Designing a nanobody against a helical face of FlgN

How does a binder grip a surface where a few greasy side chains lie among many charged ones? This site on the FlgN protein of Candidatus Kryptonia mixes leucines and isoleucines with lysines and acidic residues, so covering nonpolar surface also risks stripping water from charges.

Target sequence: MESAKAKELLLEFKDKLKLFKSIAKEKQTAIIEFDHDRLEDIIGQEELLLEEISELEKKFISDFGRNNLKTLIEDNVELKMLRTDLEREIEEIKKLSAENKYLISHSLVFVRKLIELYGGENKINVKV

Starting nanobody: EVQLVESGGGLVQAGGSLRLSCVASGIIISKNIIAWYRQPPGNERDWVATILGRVTVYADSVKGRFTVSRDNAKNTLYLQMNSLEPEDTATYYCWDSKNNIWGQGTLVTVSS

Folding the sequences together gives this model.
């Protein structure tokens, strides 16, 4: 009973993480293409999905507690397989997020240097 | 109370087109993250496309062939599938991320 409930929550995590990864890939494309309208919309999707993931994590901790959840997973082969899947998704997401942050930061620095060379006013939205 | 119902699946020849529908009740589809997934026979569910607001994102395997659209008055999401290939054979589901609700699915079979 406790394992079946944990399985359902881990599967929901997996679905949300896979979706977040897909959105992070599209974010990267929008950054590279300088598609600011699309990037703004994607950031909105990311924010909503992160709220959903955060609420799911709170539910996990509320339902099982941190220590009990760790023990429950270690004692169940199916749950260990799901944890491994989640860890892989999280690592891929971390890599994509770091790449996106780097690309945004370097794009802003480059544009600021061009503005310094030719203008002096920053009219570009640096929030992107 | 949240319910998603897919329809429009069927048998189609390679190169053909189909339009799938996902009718929602209990939510307003324009305000939620809604996704299309598919499950090929004997395989895991694969992500196809996601819509929120004006943004739609597609899996690489379907870009240029599939288009998502929405009719807010009918609270309905559509998946227009063109240039279908046998590898597109799957049960197609819509998913509401916030409530973690899946539709029952609609089967698409693409023959060679």
């Amino acid at each position: 009973m406790e394992s079946a409930k944990a399985k359902e929550l881990l599967l929901e995590f997996k679905d949300k993480l896979k979706l977040f990864k897909s959105i992070a890939k599209e974010k990267q494309t929008a950054i590279i293409e300088f598609d600011h309208d699309r990037l703004e919309d994607i950031i909105g999707q990311e924010e909503l999905l992160l709220e959903e993931i955060s609420e799911l994590e709170k539910k996990f901790i509320s339902d099982f507690g941190r220590n009990n959840l760790k023990t429950l997973i270690e004692d169940n082969v199916e749950l260990k397989m799901l944890r491994t899947d989640l860890e892989r998704e999280i690592e891929e997401i971390k890599k994509l997020s770091a790449e996106n942050k780097y690309l945004i930061s370097h794009s802003l620095v480059f544009v600021r240097k061009l503005i310094e060379l030719y203008g002096g006013e920053n009219k570009i939205n640096v929030k992107v | 109370e949240v319910q998603l119902v897919e329809s429009g699946g069927g048998l189609v020849q390679a190169g053909g087109s189909l339009r799938l529908s996902c009718v929602a009740s209990g939510i307003i589809i324009s305000k939620n993250i809604i996704a299309w997934y598919r499950q090929p026979p004997g395989n895991e569910r694969d992500w196809v496309a996601t819509i929120l607001g004006r943004v739609t994102v597609y899996a690489d395997s379907v870009k240029g062939r599939f288009t998502v659209s929405r009719d807010n008055a009918k609270n309905t999401l559509y998946l227009q599938m063109n240039s279908l290939e046998p590898e597109d054979t799957a049960t197609y589901y819509c998913w509401d991320s916030k409530n973690n609700i899946w539709g029952q699915g609609t089967l698409v079979t693409v023959s060679s």

All structures and binding effects here are inferred by computation, and none has been observed experimentally. Numbering runs sequentially along each chain, not by an antibody scheme.

Initially, binder W47, T50 and W95 meet target L19, while binder I33 and L52 lie against target L48. Binder R54 forms a salt bridge with target D41. Each candidate mutates the reference, the best binder so far.

1. What does V57Y/S97E do to the starting design? Prediction: binding is much weaker. Binder V57 originally rests on target E26, and binder S97 hydrogen-bonds to target K16 and E52. The candidate has no reliable pose, so crowding by tyrosine and repulsion between glutamates are only possible explanations.

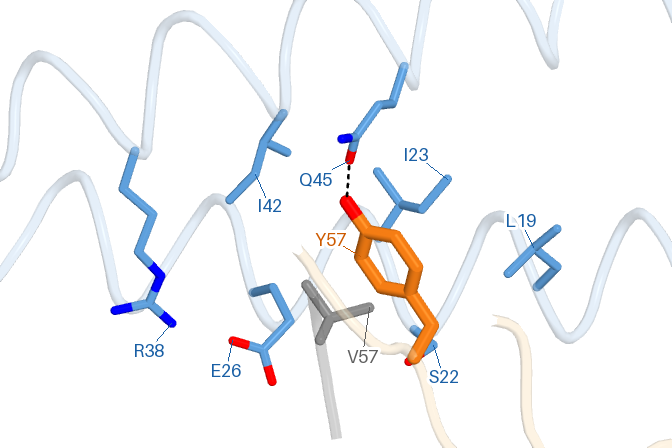
V57Y, with the old side chain gray, the new one orange, and target residues including I23, E26 and R38 blue. These views use one predicted model apiece and draw its polar contacts as dashes; the text follows the consensus of the predictions, so the two can differ.

2. How does I51M/T56I in CDR2 fare? Prediction: binding is essentially unchanged, and the reference stays. Position 51 loses a glancing contact with target Q45, while position 56 still only grazes target R38. Neither side chain appears to contribute much.

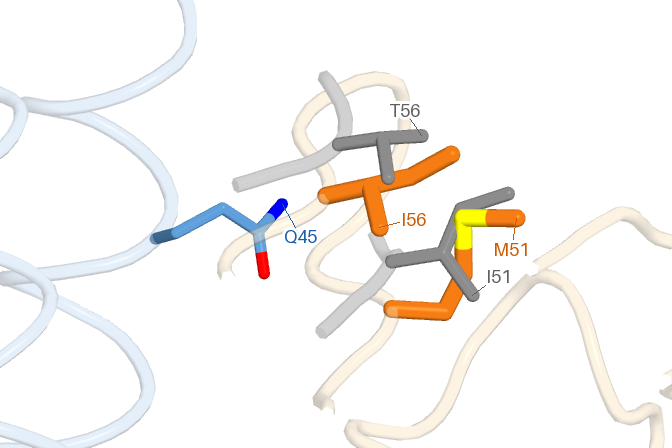
I51M and T56I, shown with target Q45.

3. What follows from T56S/S97F? Prediction: binding is stronger, and this becomes the reference. In CDR3, F97 gives up serine's side-chain hydrogen bonds but keeps the backbone bond to target K16 and lies against target K16, L19, L49 and E52. The leucines and the carbon stems of the charged residues plausibly suit an aromatic ring. Binder S56 gains a backbone hydrogen bond to target R38, and binder Y37 and R45 engage target D15, so the credit cannot be divided.

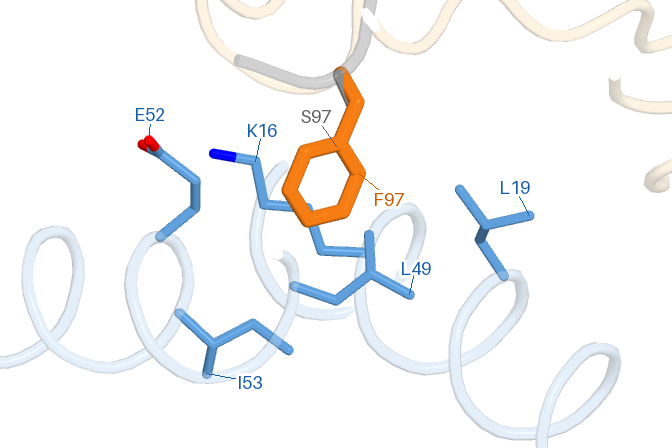
S97F among target K16, L19, L49, E52 and I53.

4. What happens with T50L/L52Y in CDR2? Prediction: binding is far weaker. Position 50 remains marginal to the interface, while position 52 keeps target Q45 but trades target I23 for L48. Binder R45 loses its bonds to target D15 and K18, suggesting that the added bulk disturbs the framework's fit.

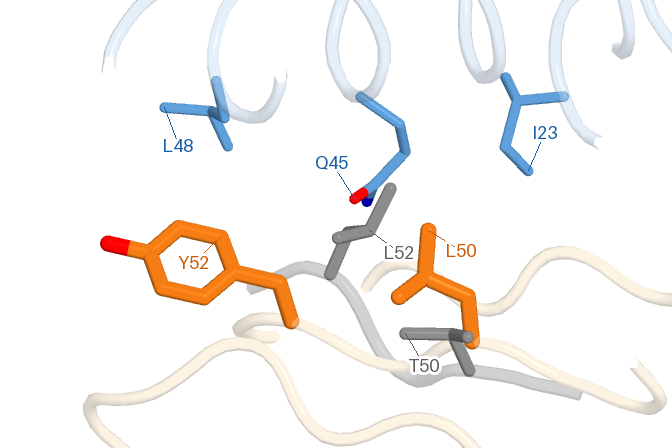
T50L and L52Y with target I23, Q45 and L48, the old binder overlaid on the new pose.

5. How does S56Y/N100K compare? Prediction: much weaker binding results. In the reference, binder S56 bonds through its backbone to target R38, and CDR3's N100 hydrogen-bonds to target E12. Lysine might seem a natural partner for that glutamate, though target K16 is also nearby. No dependable pose emerges to identify the cause.

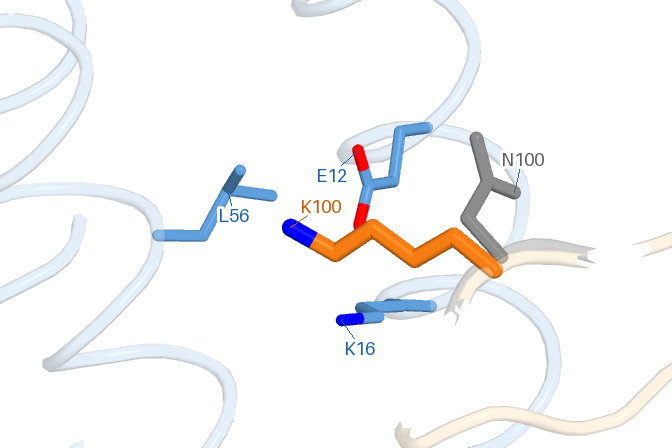
N100K overlaid on the earlier pose, with target E12, K16 and L56.

6. What comes of V55Y/N100Y? Prediction: binding is far weaker. The compact binder residues V55, against target R38 and D41, and N100, against target E12, both become large rings. These may not fit, but the candidate cannot be placed on the target with confidence.

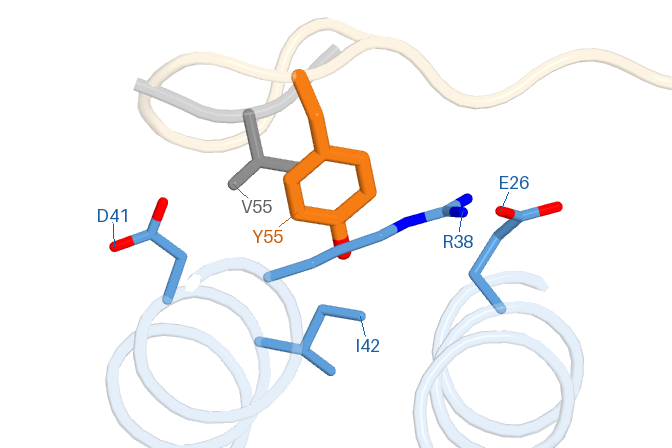
V55Y with target E26, R38, D41 and I42.

7. What is the effect of T50S/S56Y? Prediction: binding is stronger, and both mutations enter the reference. Binder S50 grazes target L19 as threonine did, and Y56 retains the backbone bond to target R38. Nearby, binder L52 gains contact with target L49, so CDR2 may settle differently, though the mutated residues' own contacts explain little. Y56 is tolerated here, which casts suspicion on N100K in candidate 5.

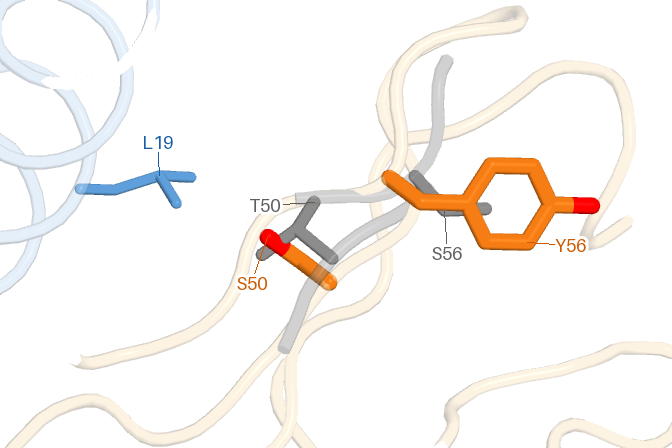
T50S and S56Y, shown with target L19.

8. Where does L52F/V57T lead? Prediction: to much weaker binding. Binder L52 reaches target L19, Q45 and L49, whereas phenylalanine keeps only Q45, adding a backbone hydrogen bond there. Binder T57 still meets target E26. Losing the leucine contacts is a plausible cost, although the more polar residue at 57 may also matter.

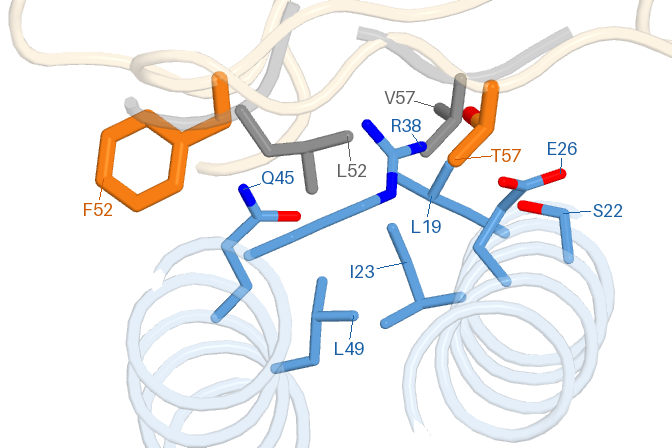
L52F and V57T with target L19, E26, Q45 and L49.

9. How does the binder respond to L52A/R54Y? Prediction: binding becomes far weaker. Alanine touches target Q45 but falls short of L19 and L49, and tyrosine cannot replace arginine's salt bridge to target D41. CDR2 thus gives up both nonpolar contact and charge pairing, and either could account for the decline.

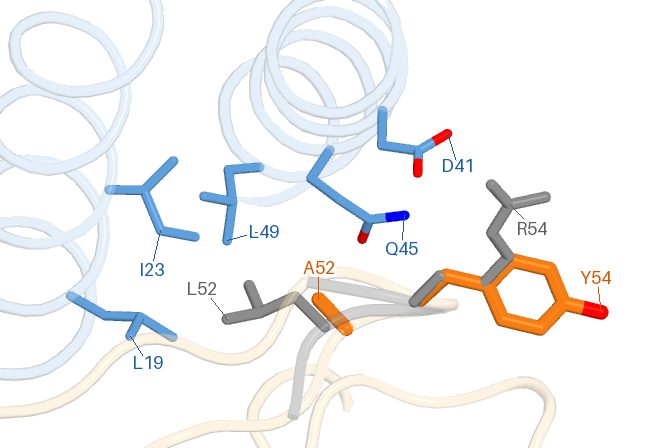
L52A and R54Y with target L19, D41, Q45 and L49.

10. What does L52F/F97Y change? Prediction: binding is much weaker. Binder Y97 preserves phenylalanine's contacts and adds a hydrogen bond to the backbone of target L49. Binder F52 again loses target L19 and L49. The parallel with candidate 8 points toward L52F, without clearing the new hydroxyl.

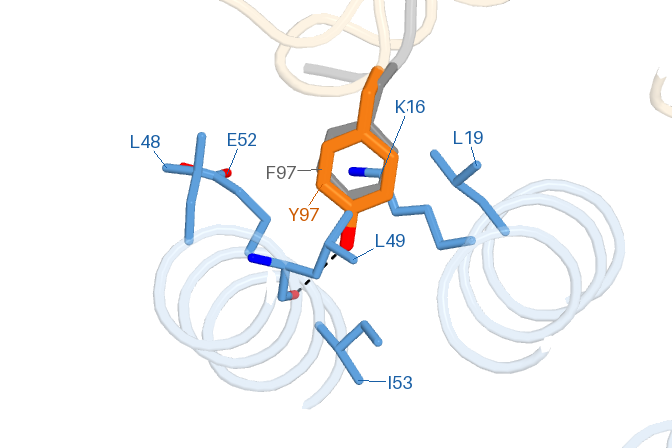
F97Y with target K16, L19, L49 and E52.

11. What results from I34M/F97S? Prediction: binding is weaker. Position 34 in CDR1 makes no lasting target contact with either side chain. Serine at 97 recovers its hydrogen bonds to target K16 and E52 but leaves target L19 and L49, suggesting that those bonds are worth less than the ring's packing.

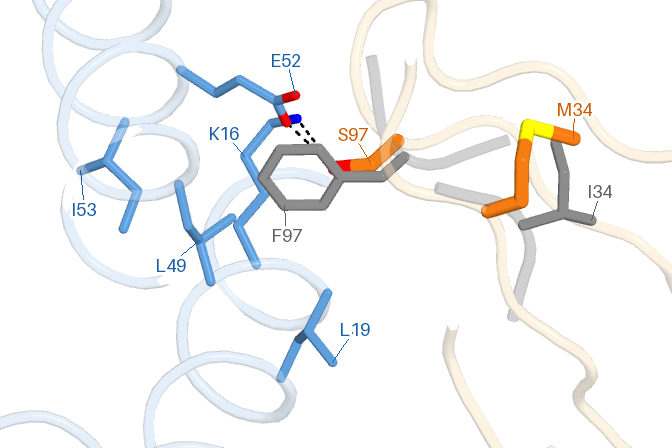
I34M and F97S, shown with target K16, L19, L49 and E52.

12. How does Y56T/F97S perform? Prediction: binding is far weaker. Besides the ring's contacts, the binder loses the backbone bonds from position 56 to target R38 and from 97 to target K16. The pose shifts, and new contacts from binder I33 to target L19, L48 and E52 apparently fail to compensate.

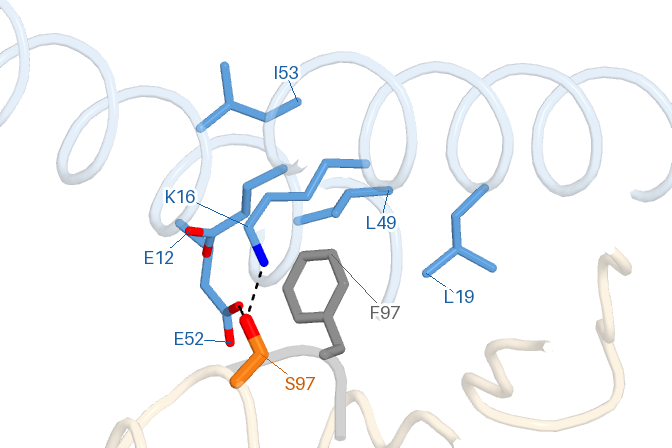
F97S with target E12, K16, L19, L49 and E52.

13. What about V55A/F97S? Prediction: weaker binding follows. Binder A55 keeps target D41 but no longer reaches I42, while S97 again exchanges packing for hydrogen bonds. Binder L52 also loses target L49. Reduced nonpolar coverage is a reasonable explanation.

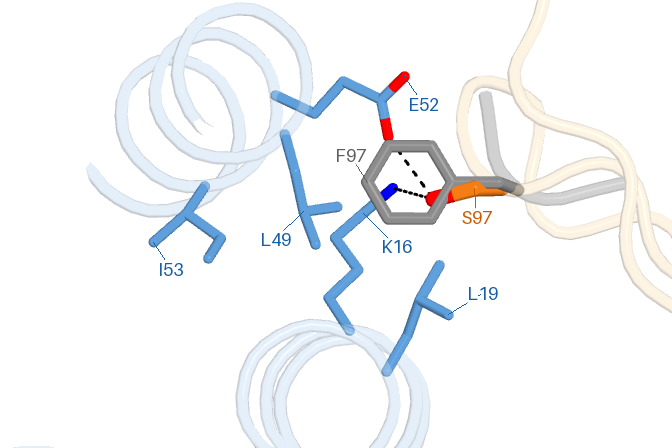
F97S with target K16, L19, L49, E52 and I53.

14. What does L52I/G53I do? Prediction: it makes binding much weaker. Binder I52 keeps target Q45 but meets I23 in place of L19 and L49, and binder I53 presses on target Q45, which glycine only brushed. Altered branching at 52 or lost glycine flexibility could misshape the loop.

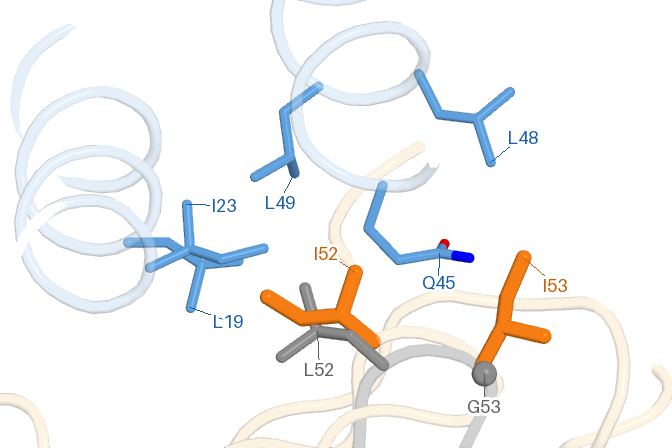
L52I and G53I with target L19, I23, Q45 and L49.

15. How does F97S/N100I turn out? Prediction: binding is far weaker. Binder I100 keeps target E12 and adds K16, but the ring at 97 is gone, along with the framework links from binder Y37 to target D15 and from binder E44 to target K14. Every candidate carrying F97S falls behind, which supports a role for phenylalanine, although that mutation is never tested alone.

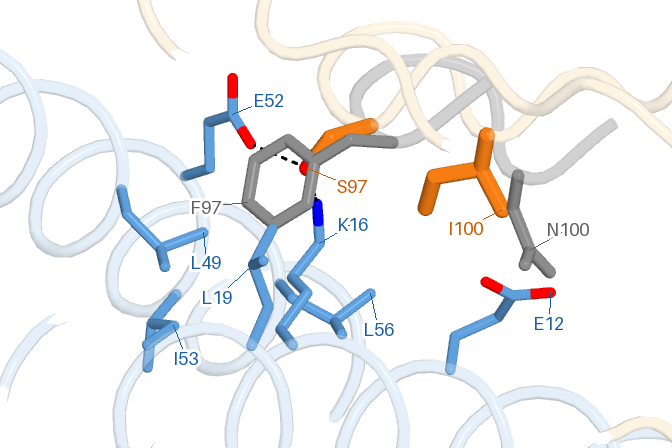
F97S and N100I with target E12, K16, L19 and E52.

16. What is the result of V57H/W95M? Prediction: binding is much weaker. In the reference, binder V57 touches target E26, and CDR3's W95 lies across target D15 and K16. Methionine lacks tryptophan's broad face, and histidine is larger and more polar than valine, but without a trustworthy pose the cause stays open.

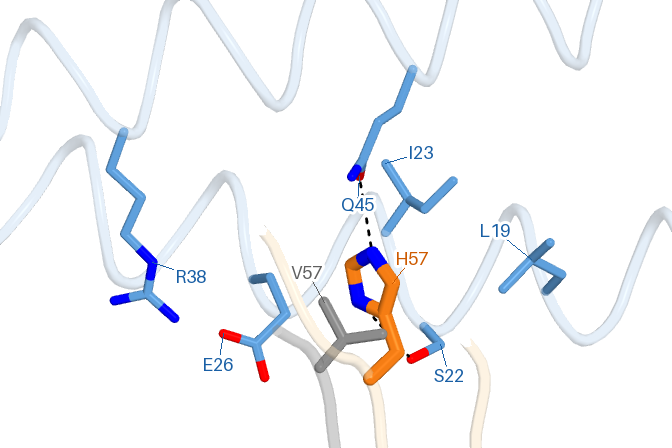
V57H with target S22, I23, E26 and R38.

The best design is candidate 7, which carries T50S/T56Y/S97F relative to the start. Its predicted binding is much stronger than the starting nanobody's, and its interface is modelled with moderate confidence.

Final sequence: EVQLVESGGGLVQAGGSLRLSCVASGIIISKNIIAWYRQPPGNERDWVASILGRVYVYADSVKGRFTVSRDNAKNTLYLQMNSLEPEDTATYYCWDFKNNIWGQGTLVTVSS

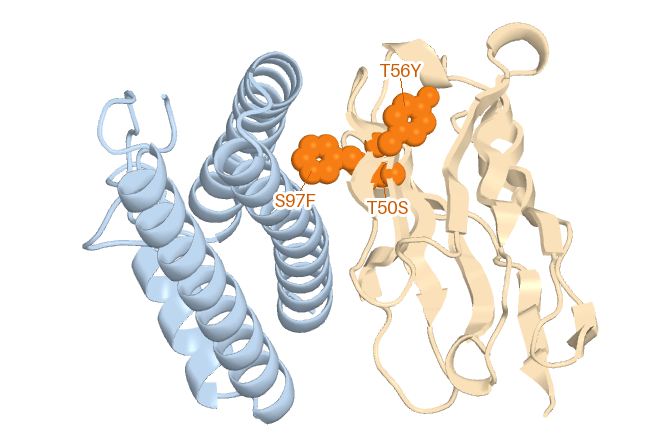
The final complex, with the target pale blue, the binder pale orange and side chains that differ from the start as orange spheres.

The predictions favor a binder that covers target L19 and L49 with well-fitted nonpolar side chains: phenylalanine at binder position 97 and leucine at 52. Around them, they favor keeping binder W95 across target D15 and K16, compact valines at 55 and 57, glycine at 53 and asparagine at 100. Serine at 50 works together with tyrosine at 56, whose backbone bonds to target R38. Charges are paired at the edges, with binder R54, R45, E44 and D46 meeting target D41, D15, K14 and K18, respectively.

The predictions disfavor serine or glutamate at 97, aromatic, shortened or differently branched residues at 52, and larger side chains at 57 or 100. Because the mutations come in pairs, each preference is an inference, but together they suggest preserving the fit over the target's leucines before adding hydrogen bonds.